The chemical problem at this site was to satisfy an exposed strand edge, with its backbone hydrogen-bonding groups, while covering the hydrophobic side chains around it and accommodating charged residues on a neighbouring helix. The target was a bacterial Tc1-like transposase DDE domain-containing protein, and the binder was a 63-residue minibinder. All structures were predicted, and every verdict on binding was computed from them rather than measured.

Target sequence: MGLDNVDVWFQDEARFGQQNTTTRLWAKRGSRPRAVKQQQFEYAYLFGSACPARGIGEALVVPWVNKDIMVEHLKQISAVTEKGRHAVVIMDGAGWHTDDIAEQFSNVSIIKLPPYSPELNPIEQVWSWLRQHYLANQSFTDYQDIVSKVCTAWNRFLERADRVTQKCTRDWIDLIS

Starting binder: MITKKSEILDYPSLAISGKKYRFILVQYRDENGKKKVLRIDTGEMTLEEYKKRQDEVLKELKQ

Modelled complex:
Amino acid sequence: MGLDNVDVWFQDEARFGQQNTTTRLWAKRGSRPRAVKQQQFEYAYLFGSACPARGIGEALVVPWVNKDIMVEHLKQISAVTEKGRHAVVIMDGAGWHTDDIAEQFSNVSIIKLPPYSPELNPIEQVWSWLRQHYLANQSFTDYQDIVSKVCTAWNRFLERADRVTQKCTRDWIDLIS
Amino acid sequence: MITKKSEILDYPSLAISGKKYRFILVQYRDENGKKKVLRIDTGEMTLEEYKKRQDEVLKELKQ
């Protein structure tokens, strides 16, 4: 596999929601949970990745984040990577041992950015686009509303492949490809 | 693994793959309190089919 057969993906997580008193409810399997009515989460997390060369993206909307969710996200990227190509996923190096999780994928590798390098990861501009164009001045009624609006915003961002390319292309990628 | 001692989060995750919805993630705590996720592959679905399947899955897991 040559360097010309590499898809570069930019990945990050963002939190969306509103400040409300929220009771997270957990139910044991087989129980009758009396307190599950009127559940509200203050926030939902968007795990999002964009591949500027192909103008595509993949995402998860989840109530919490951990390594297991990252593995599921990498499965999304692995599955859409064409035969004979390799996905290099560029992400921030927040305290996770993410290098180990990529070892289970034959077509995915992780590069962690050095700290204090926001200009190297365009995904913050994607978050800004979502907030400005779709979520600005919105209030959320509940967790389902957060999820629906975030999903709609993400899908609107992806409607135009050229938009994904324009927002997420970075010149420094040419130096490593 | 989900067992009778597991604590299941009532709102399963929503997975977006472009405009396609291909699996359901159920987040839970196992009997040791560790956060885990169960993945259920569904094949490609519309958003409406996906939400309906999520409701069915959650109901089954809480029985």

In the starting model, the binder's first strand paired with that edge, while its second and third strands faced a target loop and helix. Each mutant was made from the best design so far.

## Mutant 1: serine 17 to threonine

Binder Ser17, in a loop, hydrogen-bonded to target Glu58. When threonine was introduced, predicted binding was essentially unchanged, and serine stayed. Thr17 rested against Glu58 without the hydrogen bond, suggesting that this bond was replaceable.

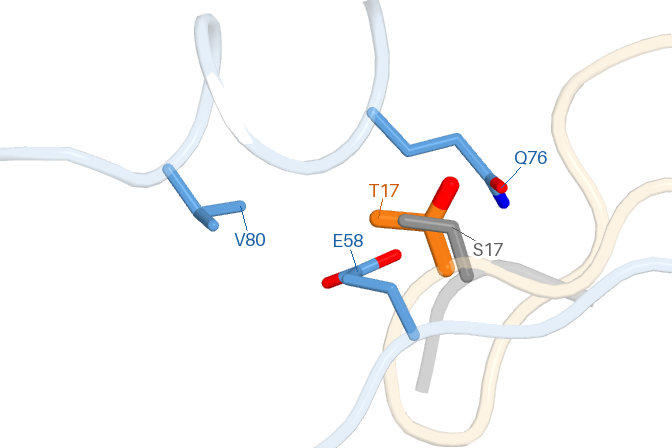
Serine 17 to threonine, with the old side chain gray, the new one orange, and target Glu58, Gln76 and Val80 blue. These views use one predicted model apiece and draw its polar contacts as dashes; only those that persist from model to model count as bonds in the text.

## Mutant 2: isoleucine 16 to leucine

On the first strand, binder Ile16 packed against target Ala59, Cys151 and Trp154, and its backbone hydrogen-bonded to Ala59 and Gln76. Leucine was expected to leave binding as it was, and was not kept. It preserved all those contacts, so this patch apparently accepted either isomer.

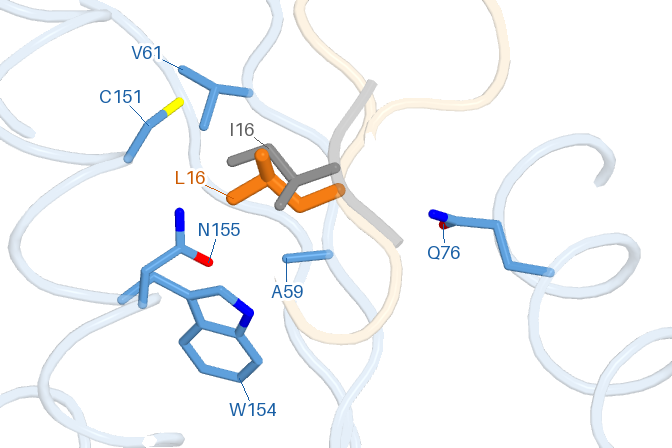
Isoleucine 16 to leucine, with target Ala59, Val61, Gln76, Cys151, Trp154 and Asn155.

## Mutant 3: leucine 14 to tyrosine and alanine 15 to serine

In the same strand, binder Leu14 paired with the backbone of target Val61 and touched Val147 and Cys151, while binder Ala15 only grazed target Ala59 and Leu60. With both mutations, predicted affinity rose, and both were carried forward.

Tyr14 kept leucine's contacts, Ser15 additionally brushed target Gln76, and binder Pro12 gained packing and a backbone hydrogen bond with target Tyr143. The preceding loop may have settled more closely, but neither mutation could be credited alone.

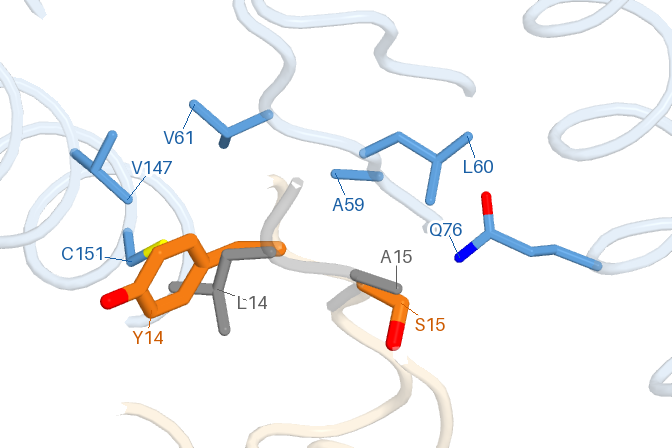
Leucine 14 to tyrosine and alanine 15 to serine, with target Ala59, Leu60, Val61, Gln76, Val147 and Cys151.

## Mutant 4: serine 13 to threonine

Binder Ser13 lay against target Val62, just before the first strand. The threonine variant showed modelled binding on par with the best design so far and was set aside. Its extra methyl group found no new partner.

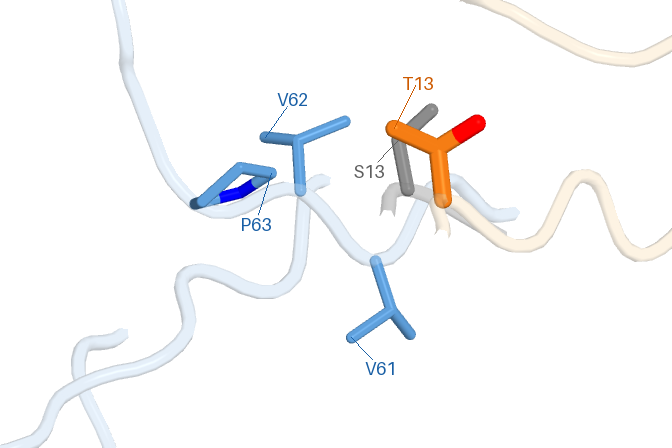
Serine 13 to threonine, with target Val61, Val62 and Pro63.

## Mutant 5: valine 37 to isoleucine

Binder Val37, on the third strand, touched Asp68 and Ile69 of the target helix. Isoleucine made predicted binding stronger and was kept. It held both contacts and also reached target Glu72, so the longer side chain probably filled the space better while retaining the beta branching that suits strands.

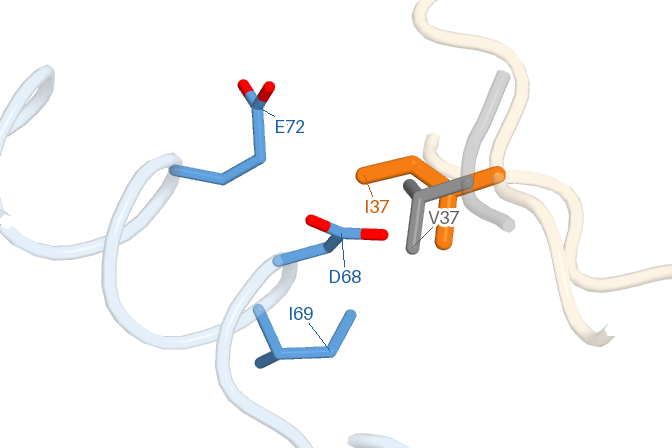
Valine 37 to isoleucine, with target Asp68, Ile69 and Glu72.

## Mutant 6: arginine 39 to phenylalanine

Further along that strand, binder Arg39 formed a salt bridge with target Glu72, although it also sat near the positive Lys75. When phenylalanine was introduced, predicted binding was greatly weakened, so arginine stayed. The complex could not be modelled reliably, leaving the new contacts unknown. Loss of the salt bridge was a plausible cause.

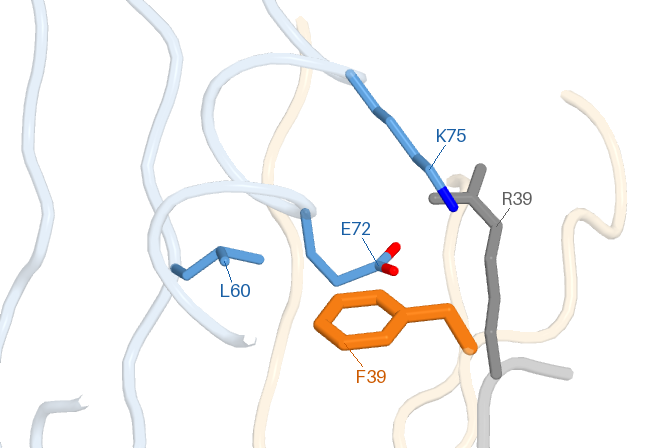
Arginine 39 to phenylalanine, with target Leu60, Glu72 and Lys75.

## Mutant 7: tyrosine 14 to leucine and serine 15 to tryptophan

Binder Tyr14 covered target Val147 and Cys151, while binder Ser15 skimmed target Ala59, Leu60 and Gln76. The pair of mutations was expected to weaken binding severely and was dropped.

Leu14 kept the backbone pairing but lost Val147. Trp15 lay against target Leu60, Lys75 and Gln76, while binder Phe23 lost Leu60 and Gln76 and binder Ile37 lost target Glu72. The indole may have crowded Phe23 out, though its effect was not isolated. A new backbone hydrogen bond from binder Gly18 to target Glu58 evidently did not compensate.

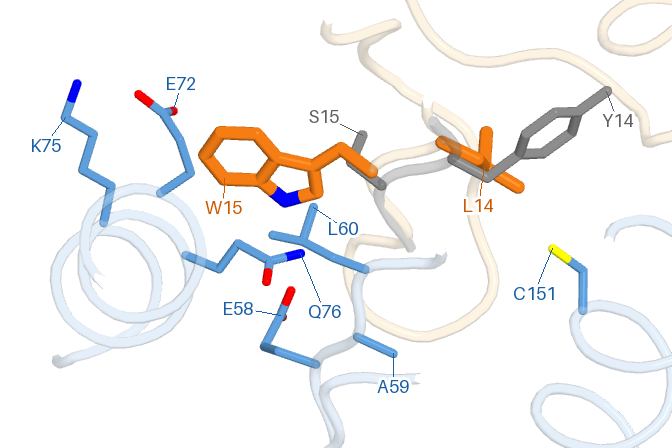
Tyrosine 14 to leucine and serine 15 to tryptophan, with target Glu58, Ala59, Leu60, Glu72, Lys75, Gln76 and Cys151.

## Mutant 8: tyrosine 14 to isoleucine

Binder Tyr14, paired with target Val61 and resting on Val147 and Cys151, was now changed alone. With isoleucine, predicted affinity fell, and tyrosine was retained. Ile14 had the same partners, so the contacts did not explain the loss, though a broad ring may have covered them better.

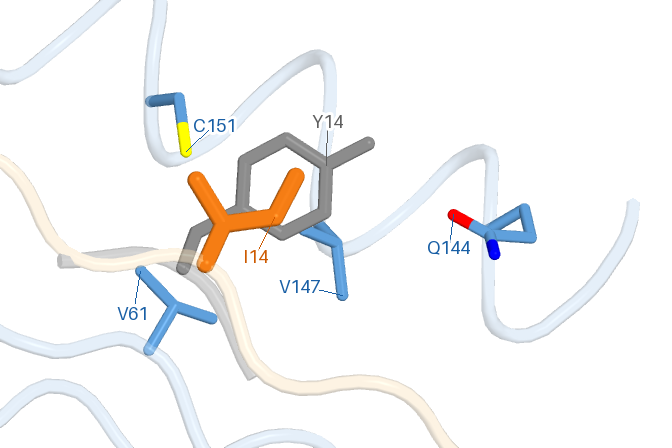
Tyrosine 14 to isoleucine, with target Val61, Gln144, Val147 and Cys151.

## Mutant 9: isoleucine 40 to valine

Binder Ile40, on the third strand, made no lasting contact with the target. The valine variant was predicted to bind about as well as the best design so far and was not adopted. Val40 also stayed clear of the interface.

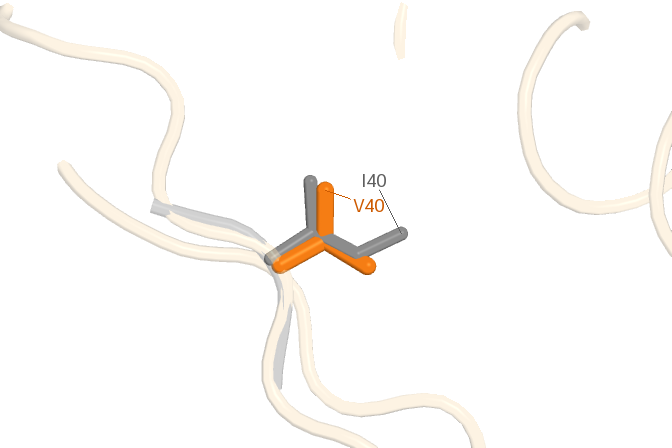
Isoleucine 40 to valine, with no target residue near enough to show.

## Mutant 10: leucine 38 to tyrosine

Binder Leu38, on the same strand, likewise had no consistent target partner. Tyrosine made computed binding stronger and was carried forward. Tyr38 gained no partner, and binder Ile37 even lost its contact with target Glu72. The contacts did not explain the gain, which may have come indirectly through the binder's own sheet.

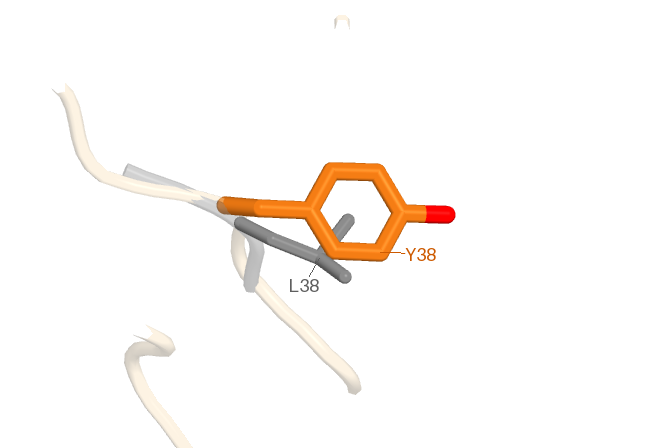
Leucine 38 to tyrosine, with no target residue within drawing range.

## Mutant 11: tyrosine 11 to isoleucine and tyrosine 21 to phenylalanine

Both binder residues sat in loops, Tyr11 against target Pro63 and Tyr143, and Tyr21 hydrogen-bonded to target Asn155. When the two mutations were introduced, predicted binding dropped sharply, and neither was kept.

Ile11 retained its partners, Phe21 touched target Cys151 but lacked the hydroxyl needed for Asn155, and binder Arg39 added packing against target Glu72. The missing hydrogen bond, the smaller side chain at 11, or both could have been responsible.

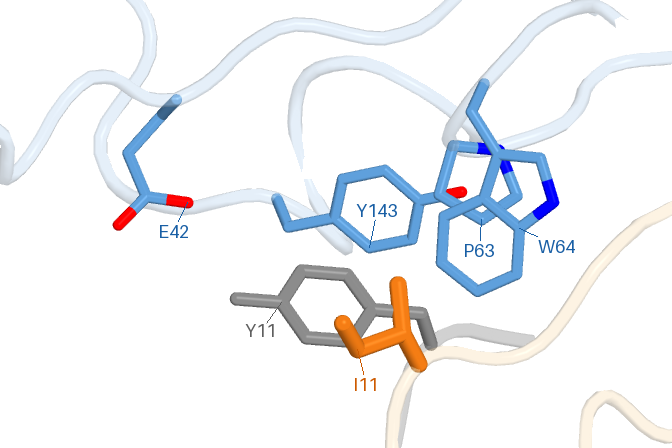
Tyrosine 11 to isoleucine, with target Glu42, Pro63, Trp64 and Tyr143.

## Mutant 12: lysine 35 to arginine

Binder Lys35, on the third strand, leaned on target Trp64. Arginine was expected to leave binding unchanged, so lysine stayed. Arg35 made the same contact, as seemed reasonable for another long, positive side chain beside an indole.

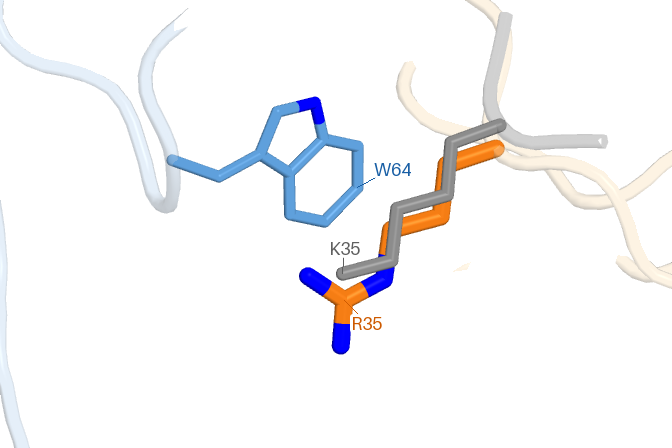
Lysine 35 to arginine, with target Trp64.

## Mutant 13: lysine 35 to phenylalanine

This mutation replaced the same binder lysine, beside target Trp64, with a ring. With phenylalanine there, predicted affinity fell steeply, and the mutant was discarded. Phe35 still touched Trp64, so contact alone was not enough. Since arginine was tolerated, positive charge or flexibility probably mattered, perhaps through a cation–pi interaction.

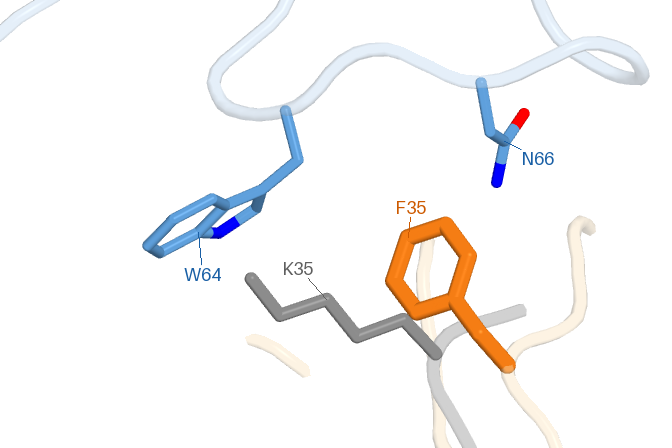
Lysine 35 to phenylalanine, with target Trp64 and Asn66.

## Mutant 14: phenylalanine 23 to tyrosine

Binder Phe23, on the second strand, packed against target Leu60 and Gln76. The tyrosine variant showed weaker modelled binding than the best design so far and was dropped. Tyr23 no longer held either contact, although binder Tyr21 picked up target Cys151. The added hydroxyl may have been too bulky or polar for that spot.

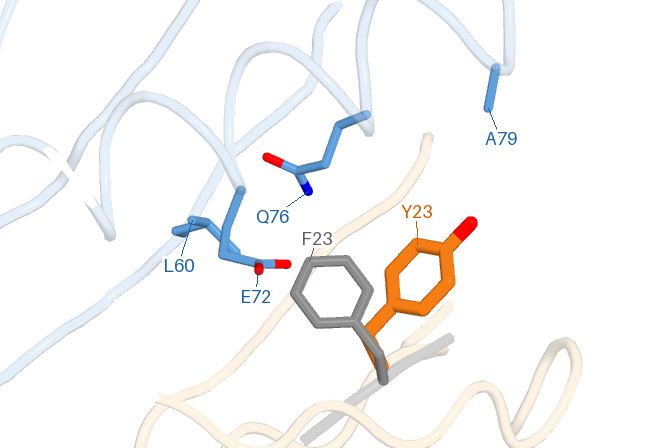
Phenylalanine 23 to tyrosine, with target Leu60, Glu72, Gln76 and Ala79.

## Mutant 15: serine 15 to alanine and methionine 45 to leucine

Binder Ser15 lightly touched target Ala59, Leu60 and Gln76, while binder Met45, in a loop, had no stable target contact. Together the mutations made predicted binding much weaker and were rejected. The contacts were unchanged and offered no explanation, nor could the loss be assigned to either position.

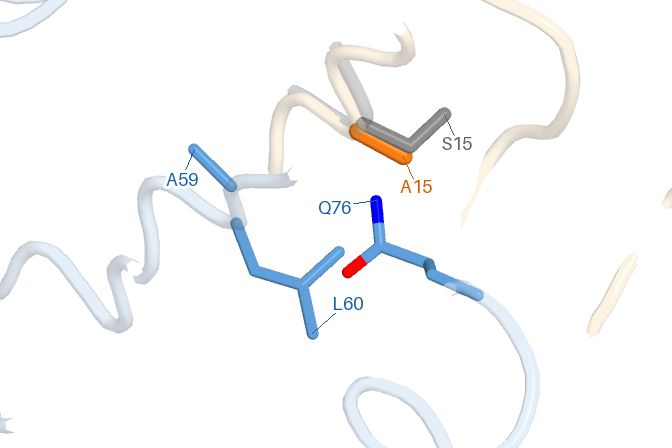
Serine 15 to alanine, with target Ala59, Leu60 and Gln76.

## Mutant 16: glutamine 27 to phenylalanine

Binder Gln27, on the second strand, lay against Pro63 and Trp64 of the target loop. When phenylalanine was introduced, predicted binding improved greatly, and this became the best design so far.

Phe27 kept both contacts and added target Val62, so a nonpolar ring probably suited this hydrophobic stretch better than an amide. Binder Tyr11 also reached target Trp64, and binder Tyr14 gained packing on target Val61 and Ser148. This suggested a closer overall fit, although binder Leu25 lost target Leu60.

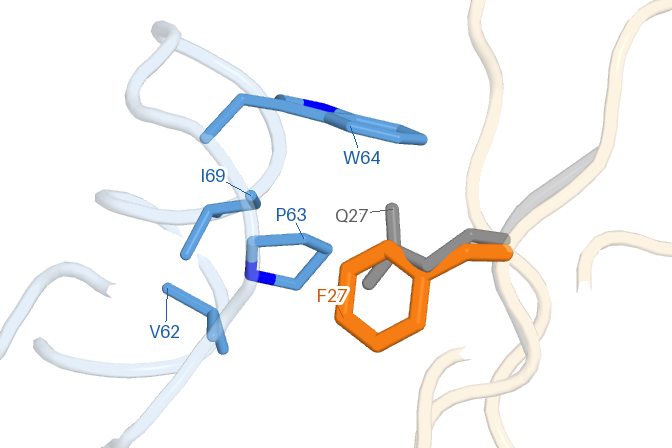
Glutamine 27 to phenylalanine, with target Val62, Pro63, Trp64 and Ile69.

## Mutant 17: leucine 25 to arginine

Binder Leu25, midway along the second strand, touched target Glu72. Arginine was expected to weaken binding greatly, so leucine stayed.

Arg25 formed a salt bridge with Glu72 and touched target Leu60, while binder Ser15 hydrogen-bonded to target Gln76 and binder Phe27 reached target Ile69. However, binder Tyr11 and Tyr14 lost the contacts they had just gained. Fitting a charge between the binder's Phe23 and Phe27 may have cost more in desolvation and packing than the salt bridge repaid.

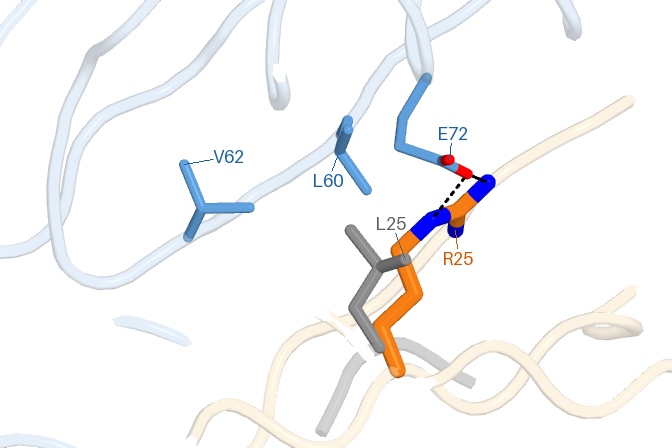
Leucine 25 to arginine, with target Leu60, Val62 and Glu72.

## The resulting design

Mutant 16 was the best overall, with a confidently modelled interface and far better predicted binding than the start. It carried leucine 14 to tyrosine, alanine 15 to serine, glutamine 27 to phenylalanine, valine 37 to isoleucine and leucine 38 to tyrosine.

Final binder: MITKKSEILDYPSYSISGKKYRFILVFYRDENGKKKIYRIDTGEMTLEEYKKRQDEVLKELKQ

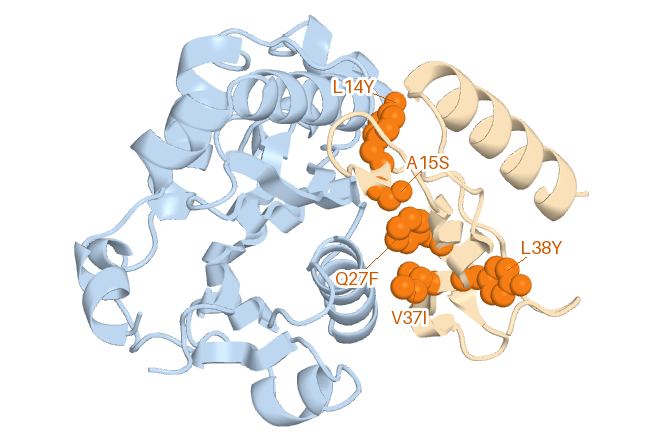
The final complex, with the target pale blue, the binder pale orange, and side chains that differ from the start as orange spheres.

The predictions favored a binder strand paired with target Val61 and Ala59 through positions 14 and 16, with tyrosine at 14 and isoleucine or leucine at 16. On the second strand they favored phenylalanine at 27 against target Val62, Pro63 and Trp64, phenylalanine at 23 against target Leu60 and Gln76, and leucine between them at 25. The third strand did best with lysine or arginine at 35 beside target Trp64, isoleucine at 37 against the helix, and arginine at 39 facing target Glu72. Binder Tyr38 helped without an evident contact, while support for binder Tyr11, Ser15 and Tyr21 came only from double mutants.

The predictions disfavored replacing the positive residues at 35 or 39 with phenylalanine, exchanging the ring at 14 for isoleucine, adding a hydroxyl at 23, and possibly adding bulk at 15. They also went against arginine at 25, even though it offered a new salt bridge.